# Mutations in a nanobody designed against Vibrio ribulose phosphate epimerase

The target is ribulose phosphate epimerase from Vibrio, possibly a single domain of it. The site is a mostly helical surface with adjoining loops, where hydrophobic and charged side chains lie close together.

Target sequence: MNSRNWLQGNGVRRLSVGVTAADWRNITDSLAALDPKSEWLHLDVMDGQFCPKLTCGAWLIDALPKGFIIDAHVMTYSALAQAMQLAKNGAHIVTLQYEALENAVDALLALEPYRVSYQGNDFPLMRGISLCPETDLDVINALLPHIEMVQLLSLDPRSGEKMEQEAFAARLKELIQRVKDSDHSPMISVDGSMSLSLAEASVALGANIIVSGSALFKDEQLSTNLETWKKHLYR

Starting nanobody (VHH) sequence: QVQLVETGGGLVQPGGSLRLSCTASGFTFSISVMTWYRQAPGKQRELVAVIDADGELKNYTDSVRGRFTISRDNTKNMVYLQMNSLKPEDTAVYYCNVFSNNSWGQGTQVTVSS

Predicted structure:
């Protein structure tokens, strides 16, 4: 077992809840149904240049409820600088968007010595790489020694174009097989307009982390939607 | 336009020390992640050290850890590399850069030879 991948030992599937979809007029109440023992909080950090949206940065972590694993996804051209600030502000996982990086291995090496606190204990920062739909899976070969999580997107954040669900499932199955055939065992995260049916299929194939935002907050019914998703995904 | 001027290289015996300096301009230095790279003859340029914008967090490639120290002075727009316990395998041209910039200065030659 890779000691740097300290979250993998739980062996459980997790929802990572996209906080961008929460009601920012009262974010504490908007997230009140979440249980830090069960769900992670997912932060999408976007700069308006790599992709058209401009969202948040490391400062948002101070406004979030305490006790959660903070799962940050960095979609910015200044990715390393943002990842460093996120780690300093308490993110436990920082996932860099591969297509925004000049040299992904160098960026991951720069993050290696970072440590984070969780429940009073000190742990290595968990490092991830996220891949857009059209990116060749061969790129992971050089990255696997340096990551604790790989994320596969079903939607390209630059264009908003979605993969067909069957094509995404096939791509995910291929990624999981490549990881199994390697000497490494990163967690597998999936994101990009996740429907419940695609999330179920992803879990069945071996995905560990399901990122979901707007679907969970739909109709201001987070508690009900969360119960439905957990019933289908956690068993 | 990013401009980078590296100085402080030279010839030194194994076990010796050198201090490299880098003057940087053409970007907002105080919010930028700075790096040192090196390139030995016939090899690809490799990351040596990195330092965050406020100088609090640093990392090094394994071959130099414990021997090299990166630092910065944001009031002077300078980044430094203190190189101790130098070995022949540290012989290279050393370059500073702002992370992810693909334009390079002339570098400064470090030669470790008896």
């Amino acid at each position: 077992m890779n000691s740097r991948n300290w979250l993998q030992g739980n062996g459980v599937r997790r929802l990572s809840v996209g906080v961008t979809a929460a009601d920012w007029r009262n974010i504490t109440d908007s997230l009140a149904a979440l249980d830090p023992k069960s769900e992670w909080l997912h932060l999408d950090v976007m700069d308006g240049q790599f992709c058209p949206k401009l969202t948040c940065g490391a400062w948002l972590i101070d406004a979030l409820p305490k006790g959660f694993i903070i799962d940050a996804h960095v979609m910015t051209y200044s990715a390393l600088a943002q990842a460093m600030q996120l780690a300093k502000n308490g993110a436990h996982i920082v996932t860099l968007q591969y297509e925004a990086l000049e040299n992904a291995v160098d960026a991951l090496l720069a993050l290696e010595p970072y440590r984070v606190s969780y429940q009073g204990n000190d742990f290595p920062l968990m490092r991830g790489i996220s891949l857009c739909p059209e990116t060749d899976l061969d790129v992971i070969n050089a990255l696997l020694p340096h990551i604790e999580m790989v994320q596969l997107l079903s939607l390209d954040p630059r264009s908003g174009e979605k993969m067909e669900q069957e094509a995404f499932a096939a791509r995910l199955k291929e990624l999981i097989q490549r990881v199994k055939d390697s000497d490494h065992s990163p967690m597998i995260s999936v994101d990009g307009s996740m429907s419940l049916s695609l999330a179920e299929a992803s879990v069945a194939l071996g995905a560990n982390i399901i990122v979901s935002g707007s679907a969970l907050f739909k109709d201001e019914q987070l508690s009900t939607n969360l119960e439905t998703w957990k019933k289908h995904l956690y068993r | 336009q990013v401009q980078l001027v590296e100085t402080g290289g030279g010839l030194v015996q194994p076990g010796g020390s050198l201090r490299l300096s880098c003057t940087a301009s053409g970007f907002t230095f105080s919010i930028s992640v700075m790096t040192w790279y090196r390139q030995a003859p016939g090899k690809q340029r490799e990351l040596v050290a990195v330092i965050d914008a406020d100088g609090e967090l640093k990392n090094y490639t394994d071959s130099v850890r414990g021997r090299f120290t990166i630092s910065r002075d944001n009031t002077k727009n300078m980044v430094y590399l203190q190189m101790n316990s130098l070995k022949p395998e540290d012989t290279a041209v050393y370059y500073c850069n702002v992370f992810s910039n693909n334009s390079w200065g002339q570098g400064t030659q470090v030669t470790v030879s008896s």

Numbering is sequential along each chain and follows no antibody scheme. All structures and effects on binding are computed, so they are plausible estimates and not measurements.

In the starting model, the binder's CDR2 faces target K88 and the stretch from L109 to Y114. CDR1 touches target A81, CDR3 rests against target L80, D106 and A107, and the framework reaches target D106 and E112. Each step makes one mutation in the best design so far and is compared with that design.

## Step 1: E56D

The modelled interface after E56D is about as stable as before, and the mutation is not kept. Both glutamate and aspartate at this CDR2 position only graze target K88, so shortening the side chain while preserving its charge probably changes little.

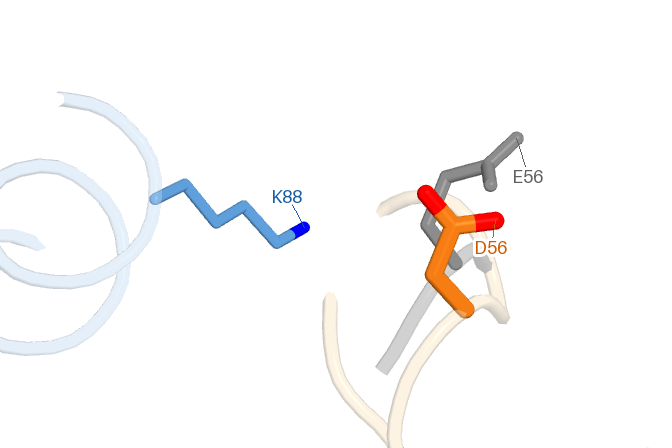
E56D beside target K88, with the old side chain in gray, the new one in orange and the target residue in blue. Each close-up shows one of several predicted models, with close polar atoms joined by dashes; a bond that most other predictions lack is treated as absent in the text.

## Step 2: D54A

The D54A variant is predicted to bind less tightly than the best design so far. In CDR2, D54 forms a salt bridge with target K88, whereas the alanine variant cannot be placed reliably on the target. Loss of the charge pair is the likely cause, and D54 stays.

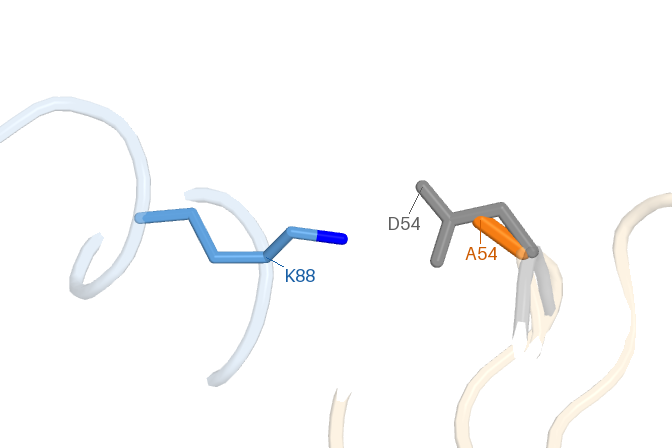
D54A and target K88, with the variant overlaid on the earlier design's pose.

## Step 3: K58S

For K58S, the prediction is far better binding, and this variant becomes the best design so far. Lysine and serine at this CDR2 position both make only marginal contact with target P113, so the contacts do not explain the large gain.

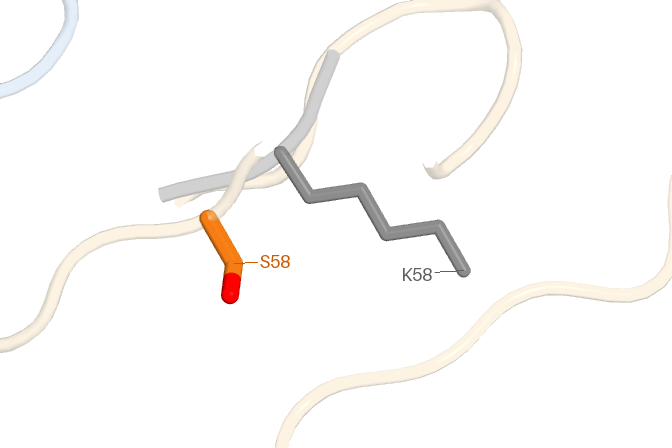
K58S, with no target residue near enough to be drawn.

## Step 4: N102R

With N102R, predicted binding stays about level, and the mutation is set aside. Binder N102 in CDR3 hardly reaches target E102, while arginine lies against it and forms a salt bridge. The cost of desolvating the charges and ordering a long side chain may cancel the benefit.

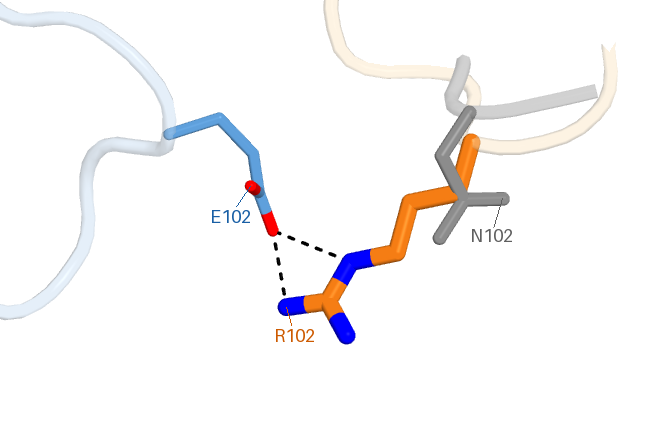
Binder N102R next to target E102.

## Step 5: D52F

The interface after D52F is predicted to be far less stable, so D52 is retained. In the best design so far, this CDR2 aspartate touches target M84, forms a salt bridge with target K88 and hydrogen-bonds to target Y114. Phenylalanine can make neither polar interaction, and its ring may crowd the site. No dependable binding pose emerges for the variant.

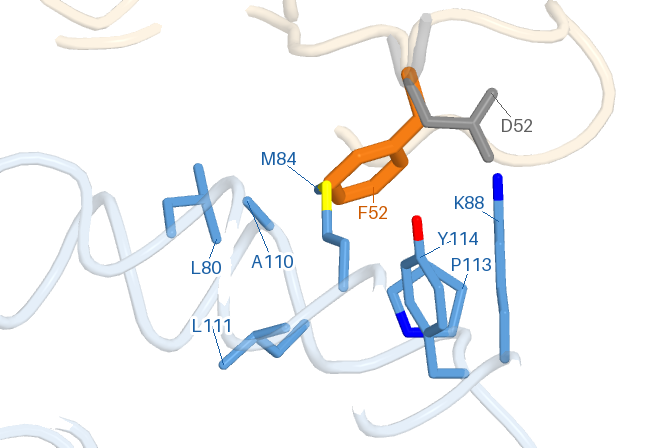
D52F overlaid on the earlier design's pose, among target residues including M84, K88 and Y114.

## Step 6: N59I

The N59I variant is expected to bind far less tightly and is dropped. In CDR2, N59 hydrogen-bonds to target E112 and the backbone of target L109, and rests against target P113. With isoleucine, the binder's placement becomes uncertain. The two side chains are similar in size, which points to the lost amide, although isoleucine's branching may also fit poorly.

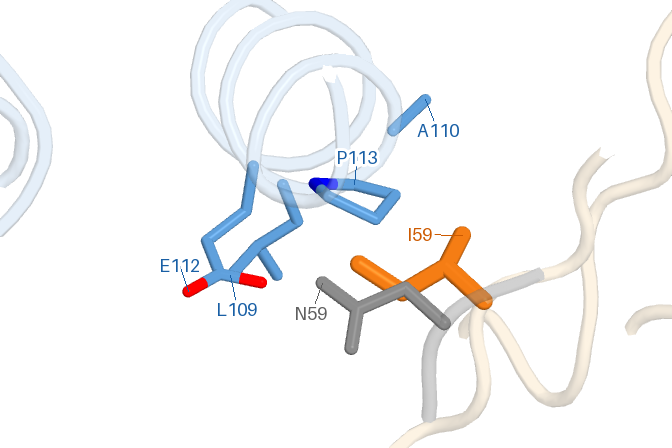
N59I with target L109, A110, E112 and P113.

## Step 7: F99Y

For F99Y, the computed result is far worse, and F99 stays. This CDR3 phenylalanine sits against target L80, D106 and A107, while the tyrosine variant has no well-defined pose. The added hydroxyl may be hard to accommodate in a close-fitting, partly hydrophobic spot.

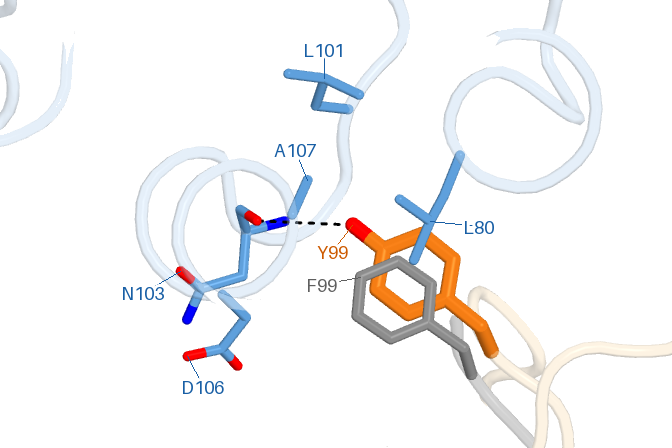
F99Y with target L80, L101, N103, D106 and A107.

## Step 8: S100H

With S100H, predicted binding falls sharply, and the mutation is not kept. Binder S100 in CDR3 only brushes target E102. Histidine lies against target L101 and E102 and hydrogen-bonds to the E102 backbone. These added contacts do not account for the loss, though fitting a rigid ring against the loop could carry a penalty.

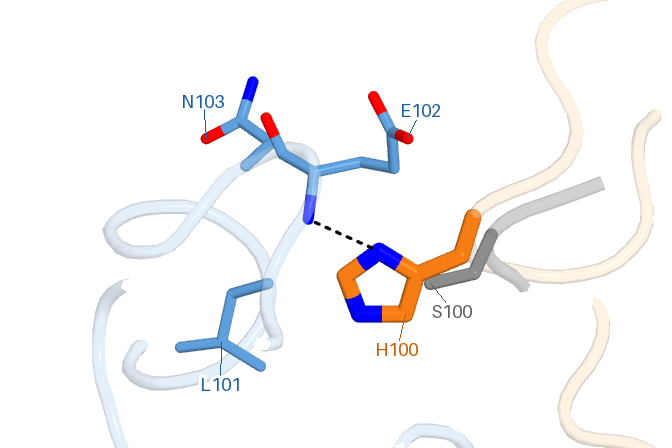
Binder S100H beside target L101, E102 and N103.

## Step 9: A53P

The modelled interface after A53P is more stable, and the mutation joins K58S in the best design so far. Alanine at this CDR2 position has no consistent target contact, and proline only skims target M84. Since proline restricts the backbone, it may help hold the loop in a shape that presents the neighbouring D52 and D54 to the target.

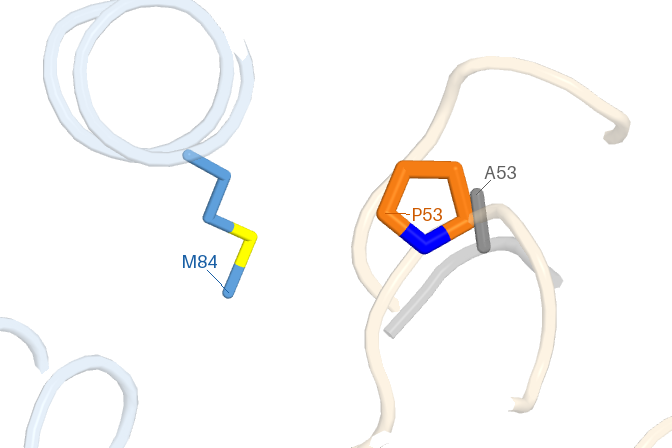
A53P near target M84.

## Step 10: D52V

The D52V variant is predicted to bind far less tightly and is discarded. Valine cannot reproduce the aspartate's salt bridge to target K88 or its hydrogen bond to target Y114, and no reliable pose is found. A small and a large hydrophobic residue both fare badly here, suggesting that losing the carboxylate matters more than adding bulk.

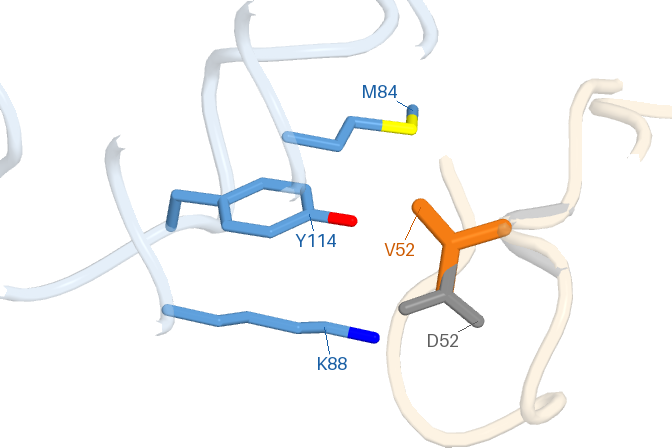
D52V overlaid on the earlier design's pose, with target M84, K88 and Y114.

## Step 11: S100Y

For S100Y, the prediction is worse binding, so the mutation is not adopted. Serine makes slight contact with target E102, and tyrosine, despite its size, only grazes target S78 and E102. Together with histidine, this suggests that rings suit the position poorly.

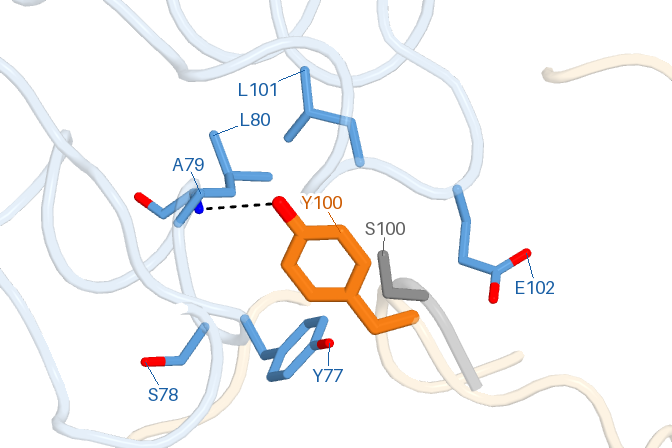
Binder S100Y with target Y77, S78, A79, L80, L101 and E102.

## Step 12: L57K

With L57K, predicted binding rises, and the mutation is carried forward. Like leucine, lysine at this CDR2 position rests on target P113 and Y114. Elsewhere, binder D52 gains packing against target Y114, while binder Y37 loses its packing against target D106. Lysine's methylene groups may preserve the nonpolar contact while its charge suits the solvent and the acidic CDR2 loop, but the contacts give no clear cause.

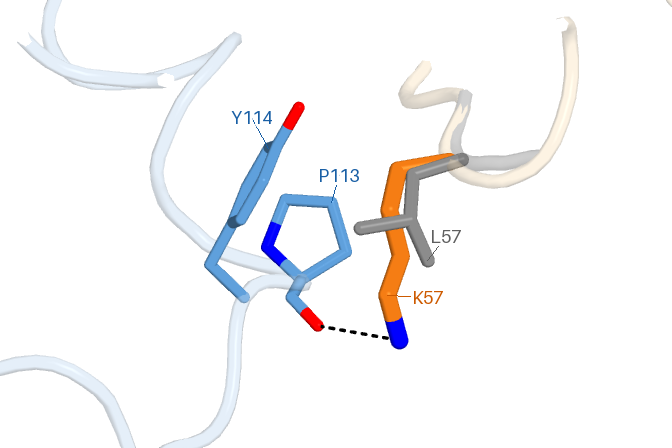
L57K against target P113 and Y114.

## Step 13: F99E

The interface after F99E is computed to be far less stable, and phenylalanine is retained. Glutamate keeps contact with target L80, gives up target D106 and A107, touches target S78 and hydrogen-bonds to the backbone of target A79, L80 and A81. Binder S100 also gains a hydrogen bond to the target Y77 backbone, while binder K57 loses its packing against target P113. The new polar bonds apparently cannot repay the loss of aromatic packing and the probable cost of burying a charge.

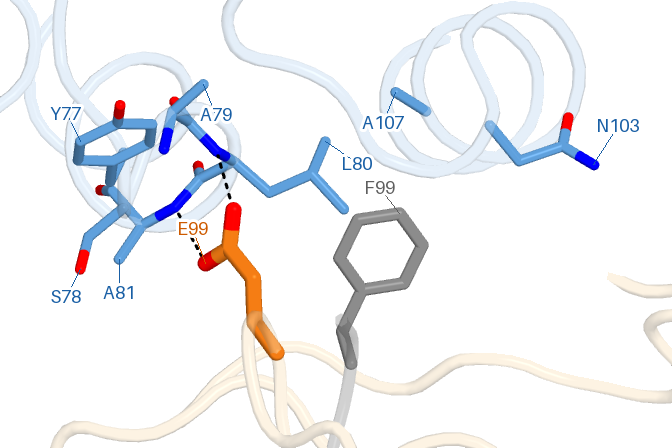
F99E with target residues including S78, A79, L80, A81 and A107.

## Step 14: V33M

The V33M variant is expected to bind less tightly and is not kept. Valine in CDR1 contacts target L80 and M84, whereas methionine retains only L80. Binder L47 gains packing against target L109, as does binder P53 against target M84, but binder D52 loses its packing against target M84 and Y114. The longer side chain may shift the fit around D52.

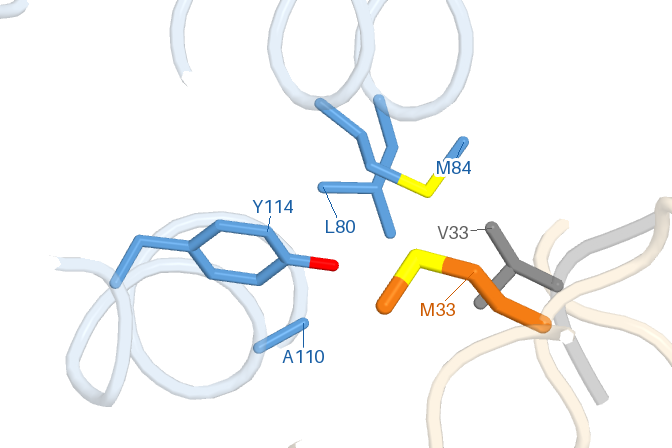
V33M with target L80, M84, A110 and Y114.

## Step 15: S100N

For S100N, the computed result is better, and the variant becomes the best design so far. Where serine scarcely meets target E102, asparagine hydrogen-bonds to the backbone of target Y77, A100 and E102 and lies against target L101 and E102. Binder V33 gains contact with target A81, and binder Y37 again packs against target D106. A compact amide that both donates and accepts hydrogen bonds plausibly matches this backbone better than short serine or the histidine and tyrosine rings.

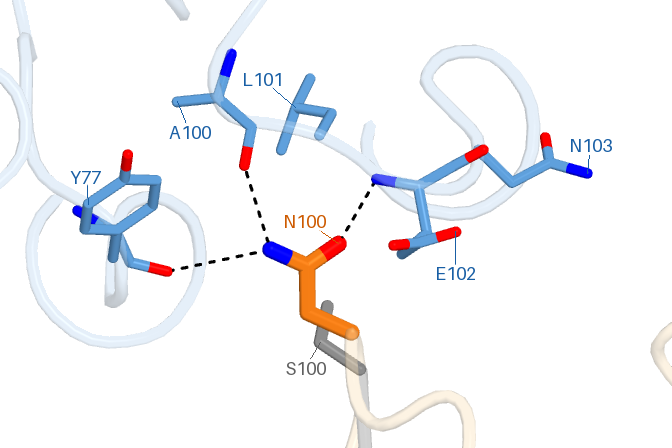
Binder S100N with target Y77, A100, L101, E102 and N103.

## Step 16: D54S

With D54S, predicted binding goes down, so D54 stays. The salt bridge to target K88 gives way to a glancing contact, and binder K57 loses its packing against target P113. Neither serine nor alanine replaces aspartate, which suggests that the negative charge is what counts.

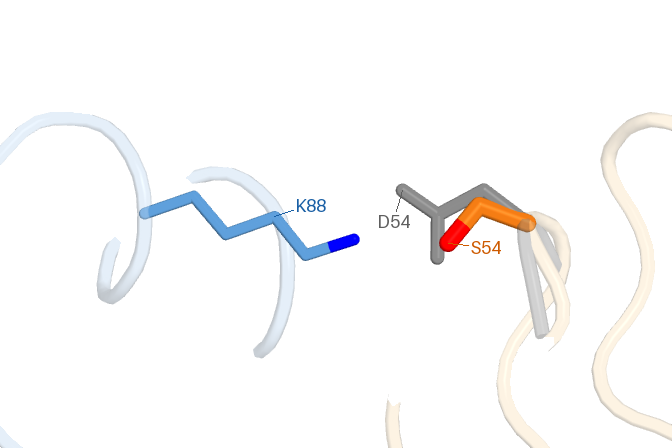
D54S beside target K88.

## Step 17: F99Y

The modelled interface after F99Y, now made alongside A53P, L57K and S100N, is less stable, and the mutation is again rejected. This time tyrosine has a defined pose. It keeps contact with target L80 and A107 and hydrogen-bonds to the target N103 backbone, but lacks phenylalanine's packing against target D106. The penalty is milder than in step 7, yet the hydroxyl still seems to cost more than it returns.

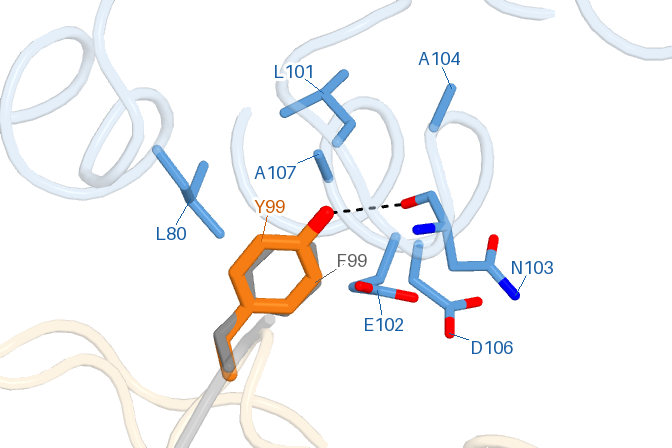
F99Y with target residues including L80, N103, D106 and A107.

## The final design

The best design overall carries A53P, L57K, K58S and S100N. It is predicted to bind far better than the starting nanobody, and its interface is modelled with confidence.

Final sequence: QVQLVETGGGLVQPGGSLRLSCTASGFTFSISVMTWYRQAPGKQRELVAVIDPDGEKSNYTDSVRGRFTISRDNTKNMVYLQMNSLKPEDTAVYYCNVFNNNSWGQGTQVTVSS

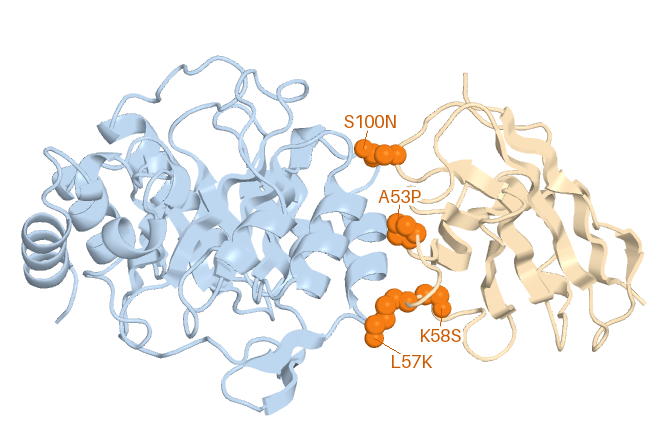
The whole final complex, with the target in pale blue, the binder in pale orange and the side chains that differ from the start as orange spheres.

## What this target wants from a binder

In CDR2, the predictions favor aspartates at 52 and 54 facing target K88, with D52 also bonding to target Y114, and asparagine at 59 bonding to target E112 and the L109 backbone. They also favor proline at 53, lysine at 57 and especially serine at 58, although direct contacts explain little of those gains.

In CDR3, they favor phenylalanine at 99 against target L80, D106 and A107, and asparagine at 100 to engage the target backbone. In CDR1, compact valine at 33 is preferred to methionine against the target helix bearing L80, A81 and M84.

The predictions argue against hydrophobic replacements at binder positions 52 and 59, loss of charge at 54, a hydroxyl or negative charge at 99, and rings at 100. Extra polar contacts are an unreliable guide: the salt bridge from N102R brings no clear predicted gain, and S100H, F99E and F99Y add hydrogen bonds while lowering predicted binding.